Fitting a nanobody to a Streptomyces gas vesicle protein

A lone phenylalanine sits among leucines and acidic side chains on a helical face of the target, a gas vesicle protein from Streptomyces. The binder is a nanobody modelled against that face. Every structure and binding effect described here is predicted by computation, and none is measured at the bench.

Target sequence: MIGFVGWVLRRVVAEAERVYYDPATVQGELKALEEQLTSGLVDEAEFDRREDELLDRLAEVRRRNDGNGTA

Starting nanobody: QVQLVESGGGSAQPGGSLRLSCAVSGSLDGFRAIGWFRQAPGKQRELVARIFAITGSINYADSVKGRFTISRDNGWNTVYLQSNSLKPEDSAVYYCNVKRKDSETGELEDYWGQGTQVTVSS

Here is the predicted structure of the unmutated complex.
């Protein structure tokens, strides 16, 4: 019983991590942020802050993919 | 250091076309966006078009959508602005711009060219 719950939780975390580290997910979030800037929903300072966070995540995603040998 | 040199400005009739070029030299490491701004006398500098570095997305000002096209070569050595269906209100000095993150300070910096004049007769 307890081992099954632990197994399920590990799979849920693994799926969330896979989505979080998918380059397409980060690219989509960057594009959405760019559209918010273009439409005036965020100003340049807020855009810069959020872009930095997304670019840090994209760099991490690329390191994980390269380190995993994704040939 | 990034250096930007605009060319292709000049005079046009209403409905005419001009192709602007921006020669880019120096390092683009860490660049976030490259594009075109313009400033008419007595007005603030305004975005015309830009390409975001990571996504490749293109952002046009509403006033030029459908008339202007930004493009670049594969190596980012030249960025173009094809300006069609020109109107007198397009008259301005057009500036090439690169926004790049300084690796030492972490601050975003804008690099500008000298500008090229576009004049559309009324």
């Amino acid at each position: 019983m307890i081992g099954f719950v632990g197994w399920v939780l590990r799979r849920v975390v693994a799926e969330a991590e896979r989505v979080y580290y998918d380059p397409a997910t980060v690219q989509g979030e960057l594009k959405a942020l760019e559209e918010q800037l273009t439409s005036g929903l965020v100003d340049e300072a807020e855009f810069d802050r959020r872009e930095d966070e997304l670019l840090d995540r994209l760099a991490e995603v690329r390191r994980r993919n390269d380190g995993n040998g994704t040939a | 250091q990034v250096q930007l040199v605009e060319s292709g400005g000049g005079s046009a009739q209403p409905g005419g076309s001009l192709r602007l070029s921006c020669a880019v030299s120096g390092s683009l490491d860490g660049f976030r966006a490259i594009g075109w701004f313009r400033q008419a006398p007595g007005k603030q500098r305004e975005l015309v078009a830009r390409i975001f570095a990571i996504t490749g997305s293109i952002n046009y000002a509403d006033s030029v959508k459908g008339r202007f096209t930004i493009s670049r070569d594969n190596g980012w050595n030249t960025v173009y602005l094809q300006s069609n269906s020109l109107k007198p209100e397009d008259s301005a000095v057009y500036y090439c711009n690169v926004k790049r993150k300084d690796s030492e300070t972490g601050e975003l910096e804008d690099y500008w060219g000298q500008g090229t004049q576009v004049t559309v007769s009324s």

Residues are numbered sequentially along each chain, not by an antibody scheme. Each candidate is made from, and compared with, the reference, meaning the best design so far.

Q: What does R to Y at position 32, in the binder's CDR1, do?

A: It is expected to help. Tyrosine gives up arginine's salt bridges to target E51 and D52 but still rests against E51 and L55. Binder K101 now reaches target L55 and D56, which may compensate, while binder I54 leaves that leucine. This candidate becomes the reference.

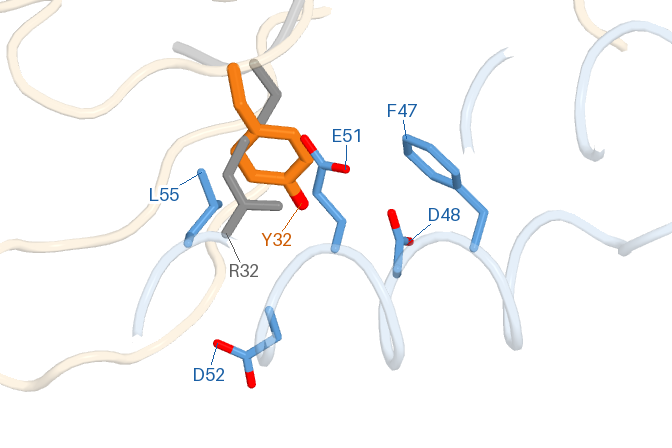
R to Y at position 32, with the old side chain gray, the new one orange, and target F47, D48, E51, D52 and L55 blue. Throughout, dashed lines are the polar contacts of just the one model drawn; the text follows the consensus of the predictions, so the two can differ.

Q: What about R to K at position 100, in CDR3?

A: The candidate is predicted to bind far worse and is dropped. It cannot be placed reliably on the target. Binder R100 has no lasting target contact to lose, so the contacts do not explain this.

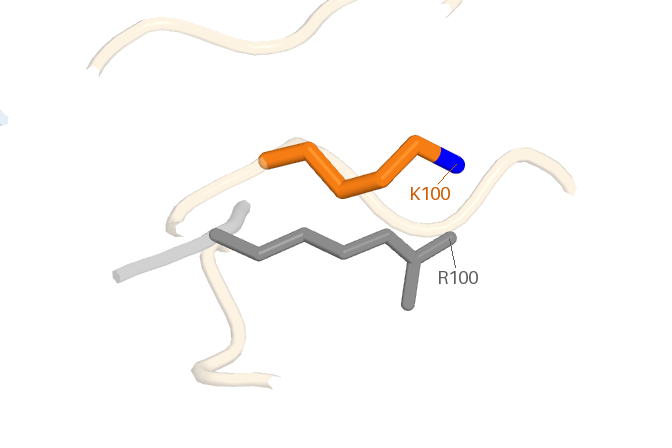
R to K at position 100, with no target residue near enough to draw.

Q: How do F to W at position 52, in CDR2, and L to I at position 108, in CDR3, fare together?

A: The pair is predicted to be very damaging. In the reference, which stands, binder F52 lies against target E34, L37 and F47, and binder L108 against target D48 and D52. The candidate has no dependable pose, and neither substitution can be singled out.

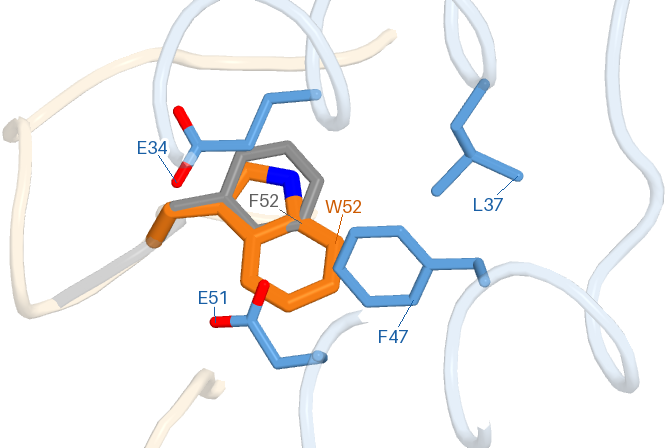
F to W at position 52, laid onto the reference pose beside target E34, L37, F47 and E51.

Q: What follows from N to F at position 59, in CDR2?

A: It is expected to hurt, so N59 stays. Both side chains touch target T38, but a small polar amide may suit that threonine better than a bulky ring does.

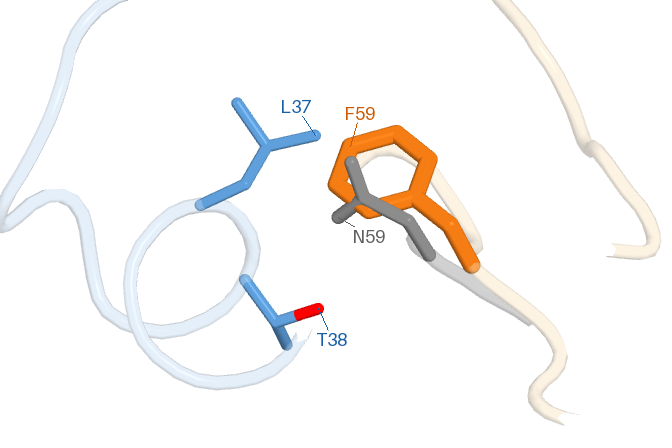
N to F at position 59, beside target L37 and T38.

Q: What if Y to R at position 32, F to W at position 52 and R to K at position 100 come together?

A: This candidate is predicted to bind better and becomes the reference. Binder R32 regains its salt bridge to target E51, binder W52 covers target E34, L37 and F47, and binder K100 makes no lasting contact. The pose shifts: binder K99 takes over target E44 from binder R50, which now hydrogen-bonds to target T38. Both W52 and K100 appear in earlier losing candidates, so their effects seem to depend on context.

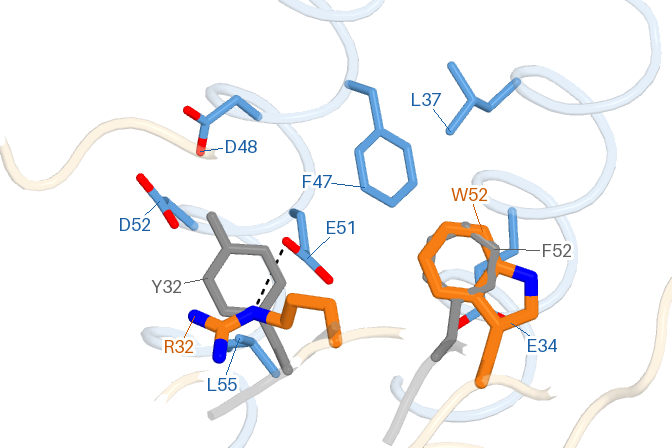
F to W at position 52 and Y to R at position 32, with target residues including E34, L37, F47, E51 and L55.

Q: What comes of I to V at position 54, in CDR2, with D to H at position 110, in CDR3?

A: The pair is predicted to be advantageous, and both enter the reference. Valine keeps isoleucine's contact with target L55. Binder D110 holds a negative charge near target E44, whereas histidine lies against that glutamate and hydrogen-bonds to it. Relief of repulsion is a plausible reason, though neither substitution is tested alone.

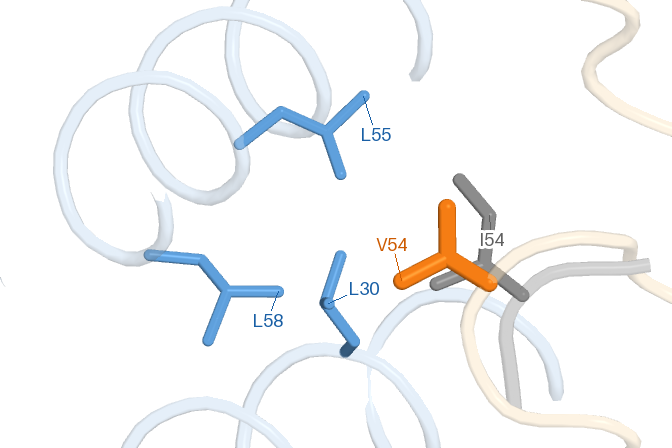
I to V at position 54, near target L30, L55 and L58.

Q: What does L to I at position 108 do alone?

A: It is predicted to be tolerated, with no clear gain, so L108 stays. Either isomer touches target D48. The hydrogen bonds from binder R50 to target T38 and binder H110 to target E44 disappear, suggesting that neither is essential.

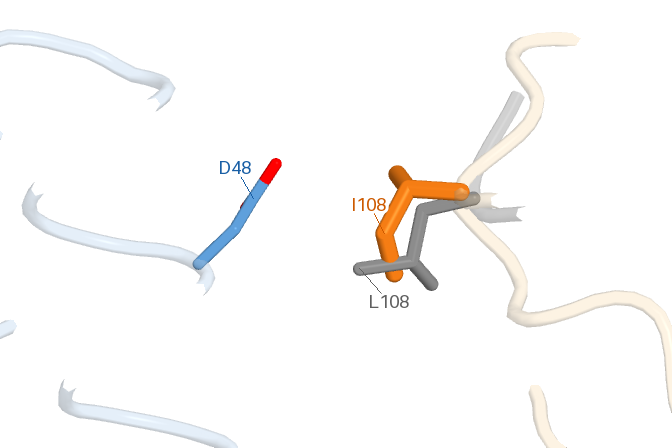
L to I at position 108, beside target D48.

Q: And W to F at position 52 together with L to I at position 108?

A: This is expected to hurt greatly, and the reference stands. Phenylalanine still meets target E34, L37 and F47, while isoleucine only grazes target D48. Since I108 alone is tolerated, the loss of tryptophan is the likelier cause, perhaps because its larger ring covers this patch more fully.

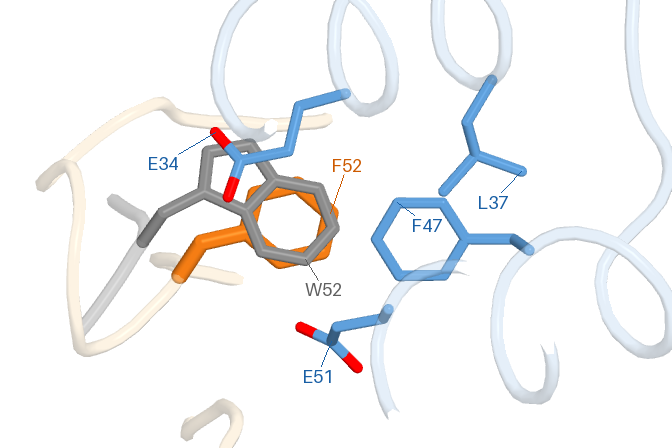
W to F at position 52, among target E34, L37, F47 and E51.

Q: How does N to Y at position 59 fare with L to R at position 108?

A: The candidate is predicted to bind worse and is set aside. Binder R108 gains salt bridges to target D48, E51 and D52, but binder Y59 loses asparagine's hydrogen bond to target T38, and binder R50 and H110 lose their hydrogen bonds too. Added charge pairs need not bring a net gain, since charged groups give up water to form them.

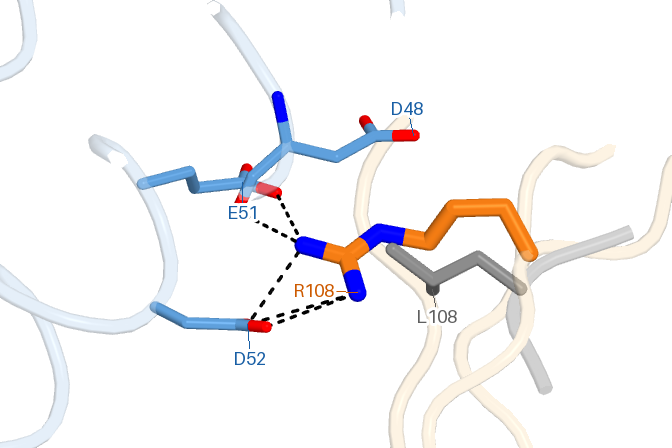
L to R at position 108, with target D48, E51 and D52.

Q: What is the effect of S to A at position 57, in CDR2?

A: Predicted binding is about the same, and the reference keeps S57. Both residues only brush target K31 and E34, so the hydroxyl seems to add little here.

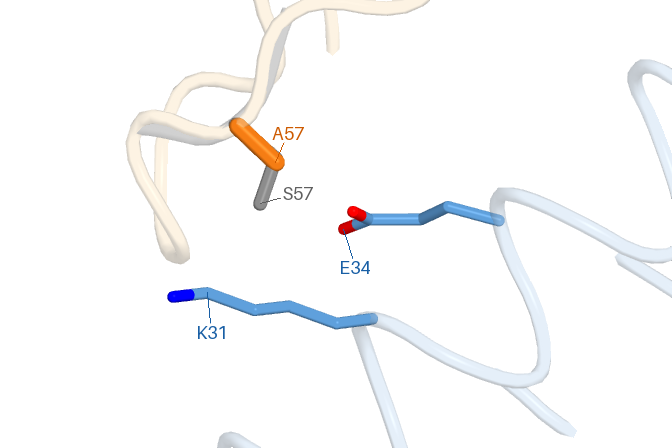
S to A at position 57, near target K31 and E34.

Q: What about W to F at position 52, G to L at position 56, in CDR2, and L to I at position 108?

A: The set is predicted to be highly damaging and is discarded. Binder F52 keeps target E34 and F47 but loses L37, and binder I108 scarcely reaches target D48. Position 56 has no lasting contact before or after. The result again fits a preference for tryptophan in this pose.

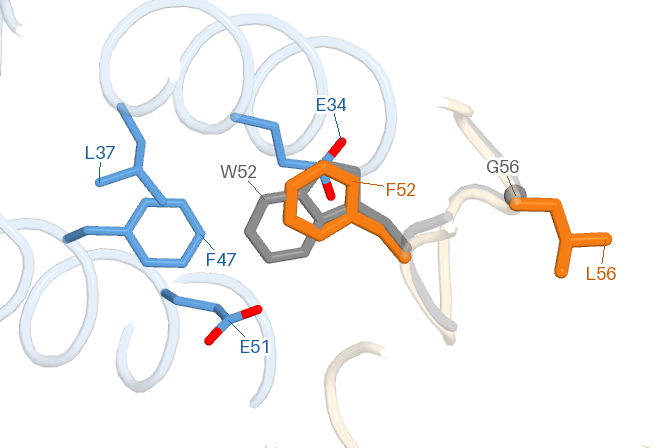
W to F at position 52 and G to L at position 56, with target E34, L37, F47 and E51.

Q: What does R to Y at position 32 do in the present reference?

A: Here it is expected to hurt badly, so R32 stays. Arginine forms salt bridges to target E51 and D52, and with tyrosine no reliable pose emerges. The same substitution is favored in the starting design, so the changes adopted since may make the interface more dependent on arginine.

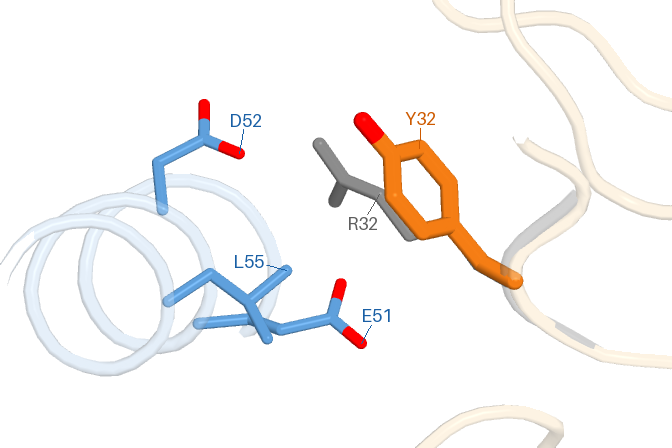
R to Y at position 32, laid onto the reference pose near target E51, D52 and L55.

Q: What happens when CDR2 takes T to D at position 55, S to R at position 57 and N to V at position 59?

A: The candidate is predicted to bind far worse and is dropped. Its placement is uncertain. In the reference, binder T55 nestles against target L30, K31 and E34 and hydrogen-bonds to E34, while binder N59 bonds to target T38. Aspartate might repel that glutamate, but any of the substitutions could contribute.

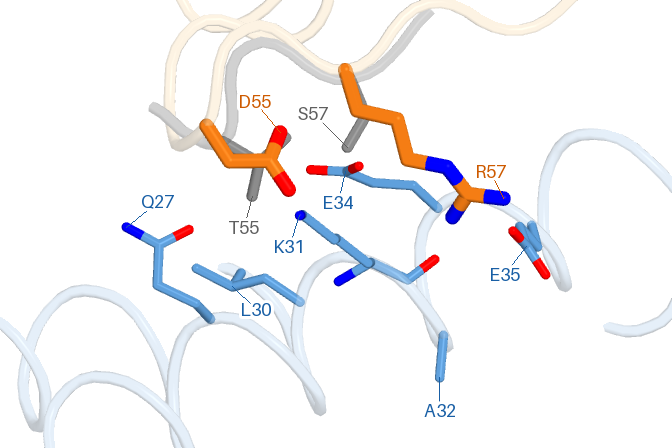
T to D at position 55 and S to R at position 57, laid onto the reference pose near target L30, K31, E34 and their neighbours.

Q: How about R to Y at position 32, S to A at position 57 and N to D at position 59?

A: Together they are predicted to be severely damaging, and none is kept. No trustworthy pose remains to inspect. Losing binder R32, the partner of target E51 and D52, could be enough, as Y32 alone suggests, so the effect of binder D59 is unknown.

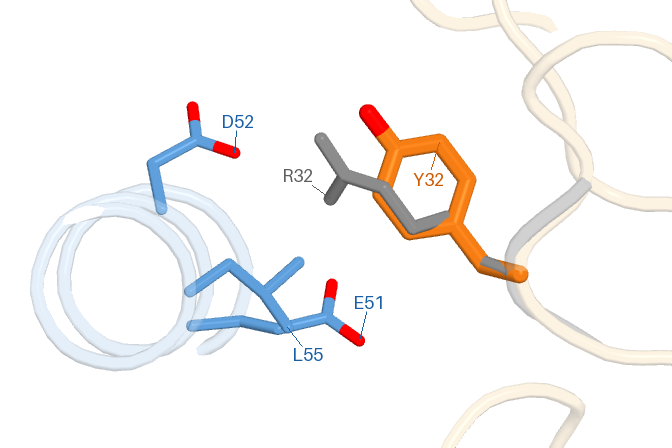
R to Y at position 32, overlaid on the reference pose with target E51, D52 and L55.

Q: What does R to G at position 32 do?

A: It is expected to hurt greatly, leaving the reference unchanged. Glycine forms no salt bridges and hardly reaches target E51 or L55. Binder V54 trades target L55 for Q27 and L30, and the hydrogen bonds to target T38 vanish. Arginine may therefore steady contacts beyond its own.

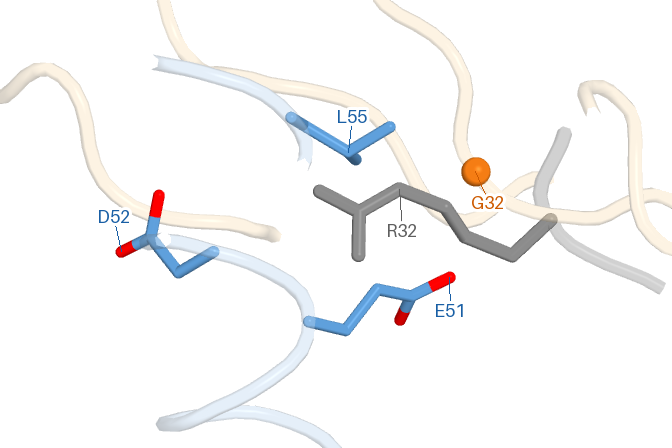
R to G at position 32, beside target E51, D52 and L55.

Q: What follows from R to K at position 50, in CDR2, and K to R at position 99, in CDR3?

A: This candidate is predicted to bind much worse and is not adopted. Binder R99 preserves the salt bridges to target E44 and D48, while binder K50 loses the hydrogen bond to target T38 and merely skims L37. That bond is lost harmlessly in an earlier candidate, so the contacts do not fully explain the drop.

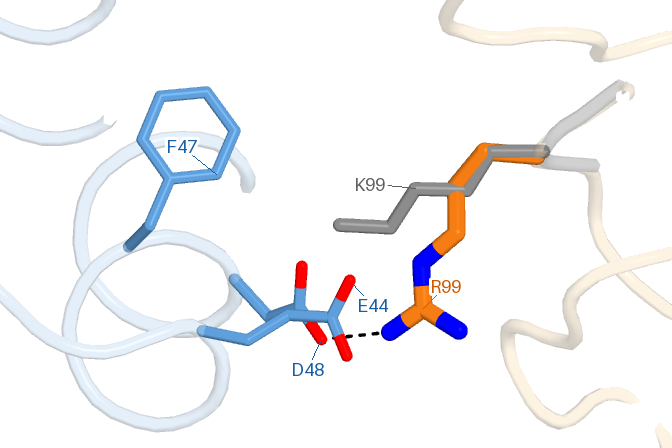
K to R at position 99, with target E44, F47 and D48.

Q: What about R to K at position 32 with S to R at position 57?

A: The pair is predicted to be very damaging, and the reference stands. No convincing pose is found. Lysine may not reproduce arginine's broad, flat contact with target E51, D52 and L55, or arginine at 57 may crowd target K31. The two possibilities are not separated.

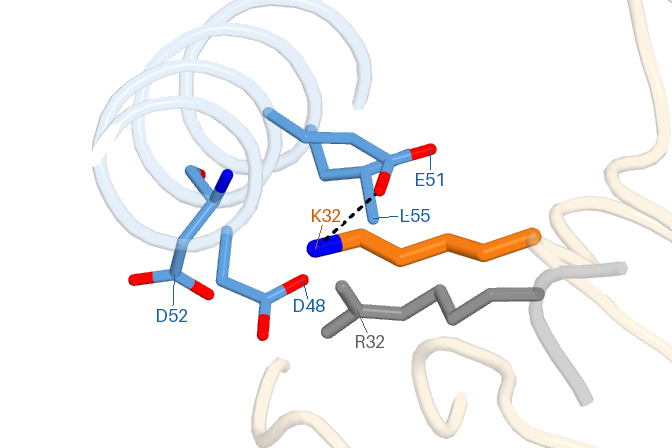
R to K at position 32, near target D48, E51, D52 and L55.

Q: How do S to I at position 57 and N to W at position 59 fare?

A: They are expected to hurt severely and are not kept. The pose shifts, with binder I57 against target E34 and F47, and binder W59 on target E44 instead of T38. Binder R32 loses target E51 and gains D56. The added bulk may push the nanobody into a poorer fit.

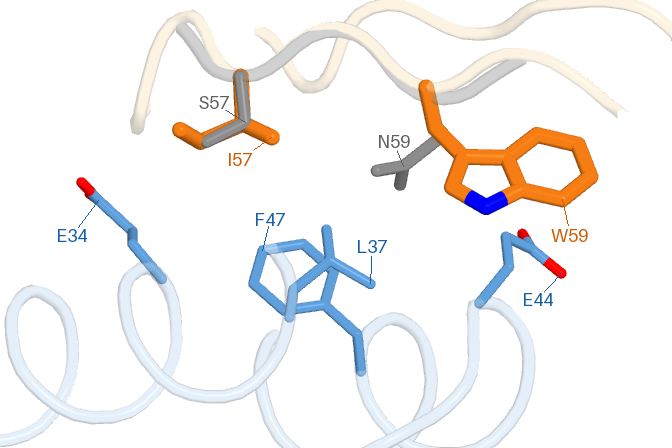
N to W at position 59 and S to I at position 57, with the old binder laid onto the new pose beside target E34, L37, E44 and F47.

The best design overall carries F to W at position 52, I to V at position 54, R to K at position 100 and D to H at position 110. It is predicted to bind far better than the starting nanobody, and its interface is modelled with confidence.

Final nanobody: QVQLVESGGGSAQPGGSLRLSCAVSGSLDGFRAIGWFRQAPGKQRELVARIWAVTGSINYADSVKGRFTISRDNGWNTVYLQSNSLKPEDSAVYYCNVKKKDSETGELEHYWGQGTQVTVSS

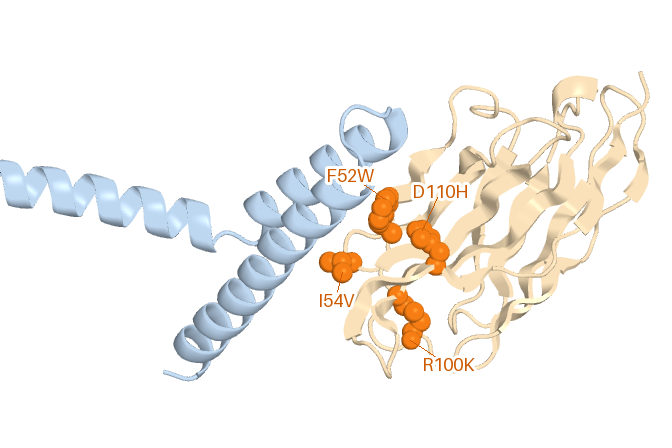
The whole final complex, with the target pale blue, the binder pale orange and the side chains that differ from the start as orange spheres.

Against this target, the predictions favor a large aromatic ring flanked by positive charge. Binder position 52 suits tryptophan, spread over target E34, L37 and F47. In the final setting, position 32 needs arginine, which pairs with target E51 and D52 and lies along L55. Binder K99 meets target E44 and D48, with histidine rather than an acid nearby at binder position 110.

Around these, the predictions favor modest side chains: binder V54 on target L55, binder T55 and N59 hydrogen-bonding to target E34 and T38, and leucine or isoleucine at position 108 against target D48. Position 57 accepts serine or alanine. They argue against shrinking binder W52, replacing binder R32, putting aromatic rings at position 59, or exchanging arginine and lysine at positions 50 and 99 together, even though the charges are preserved.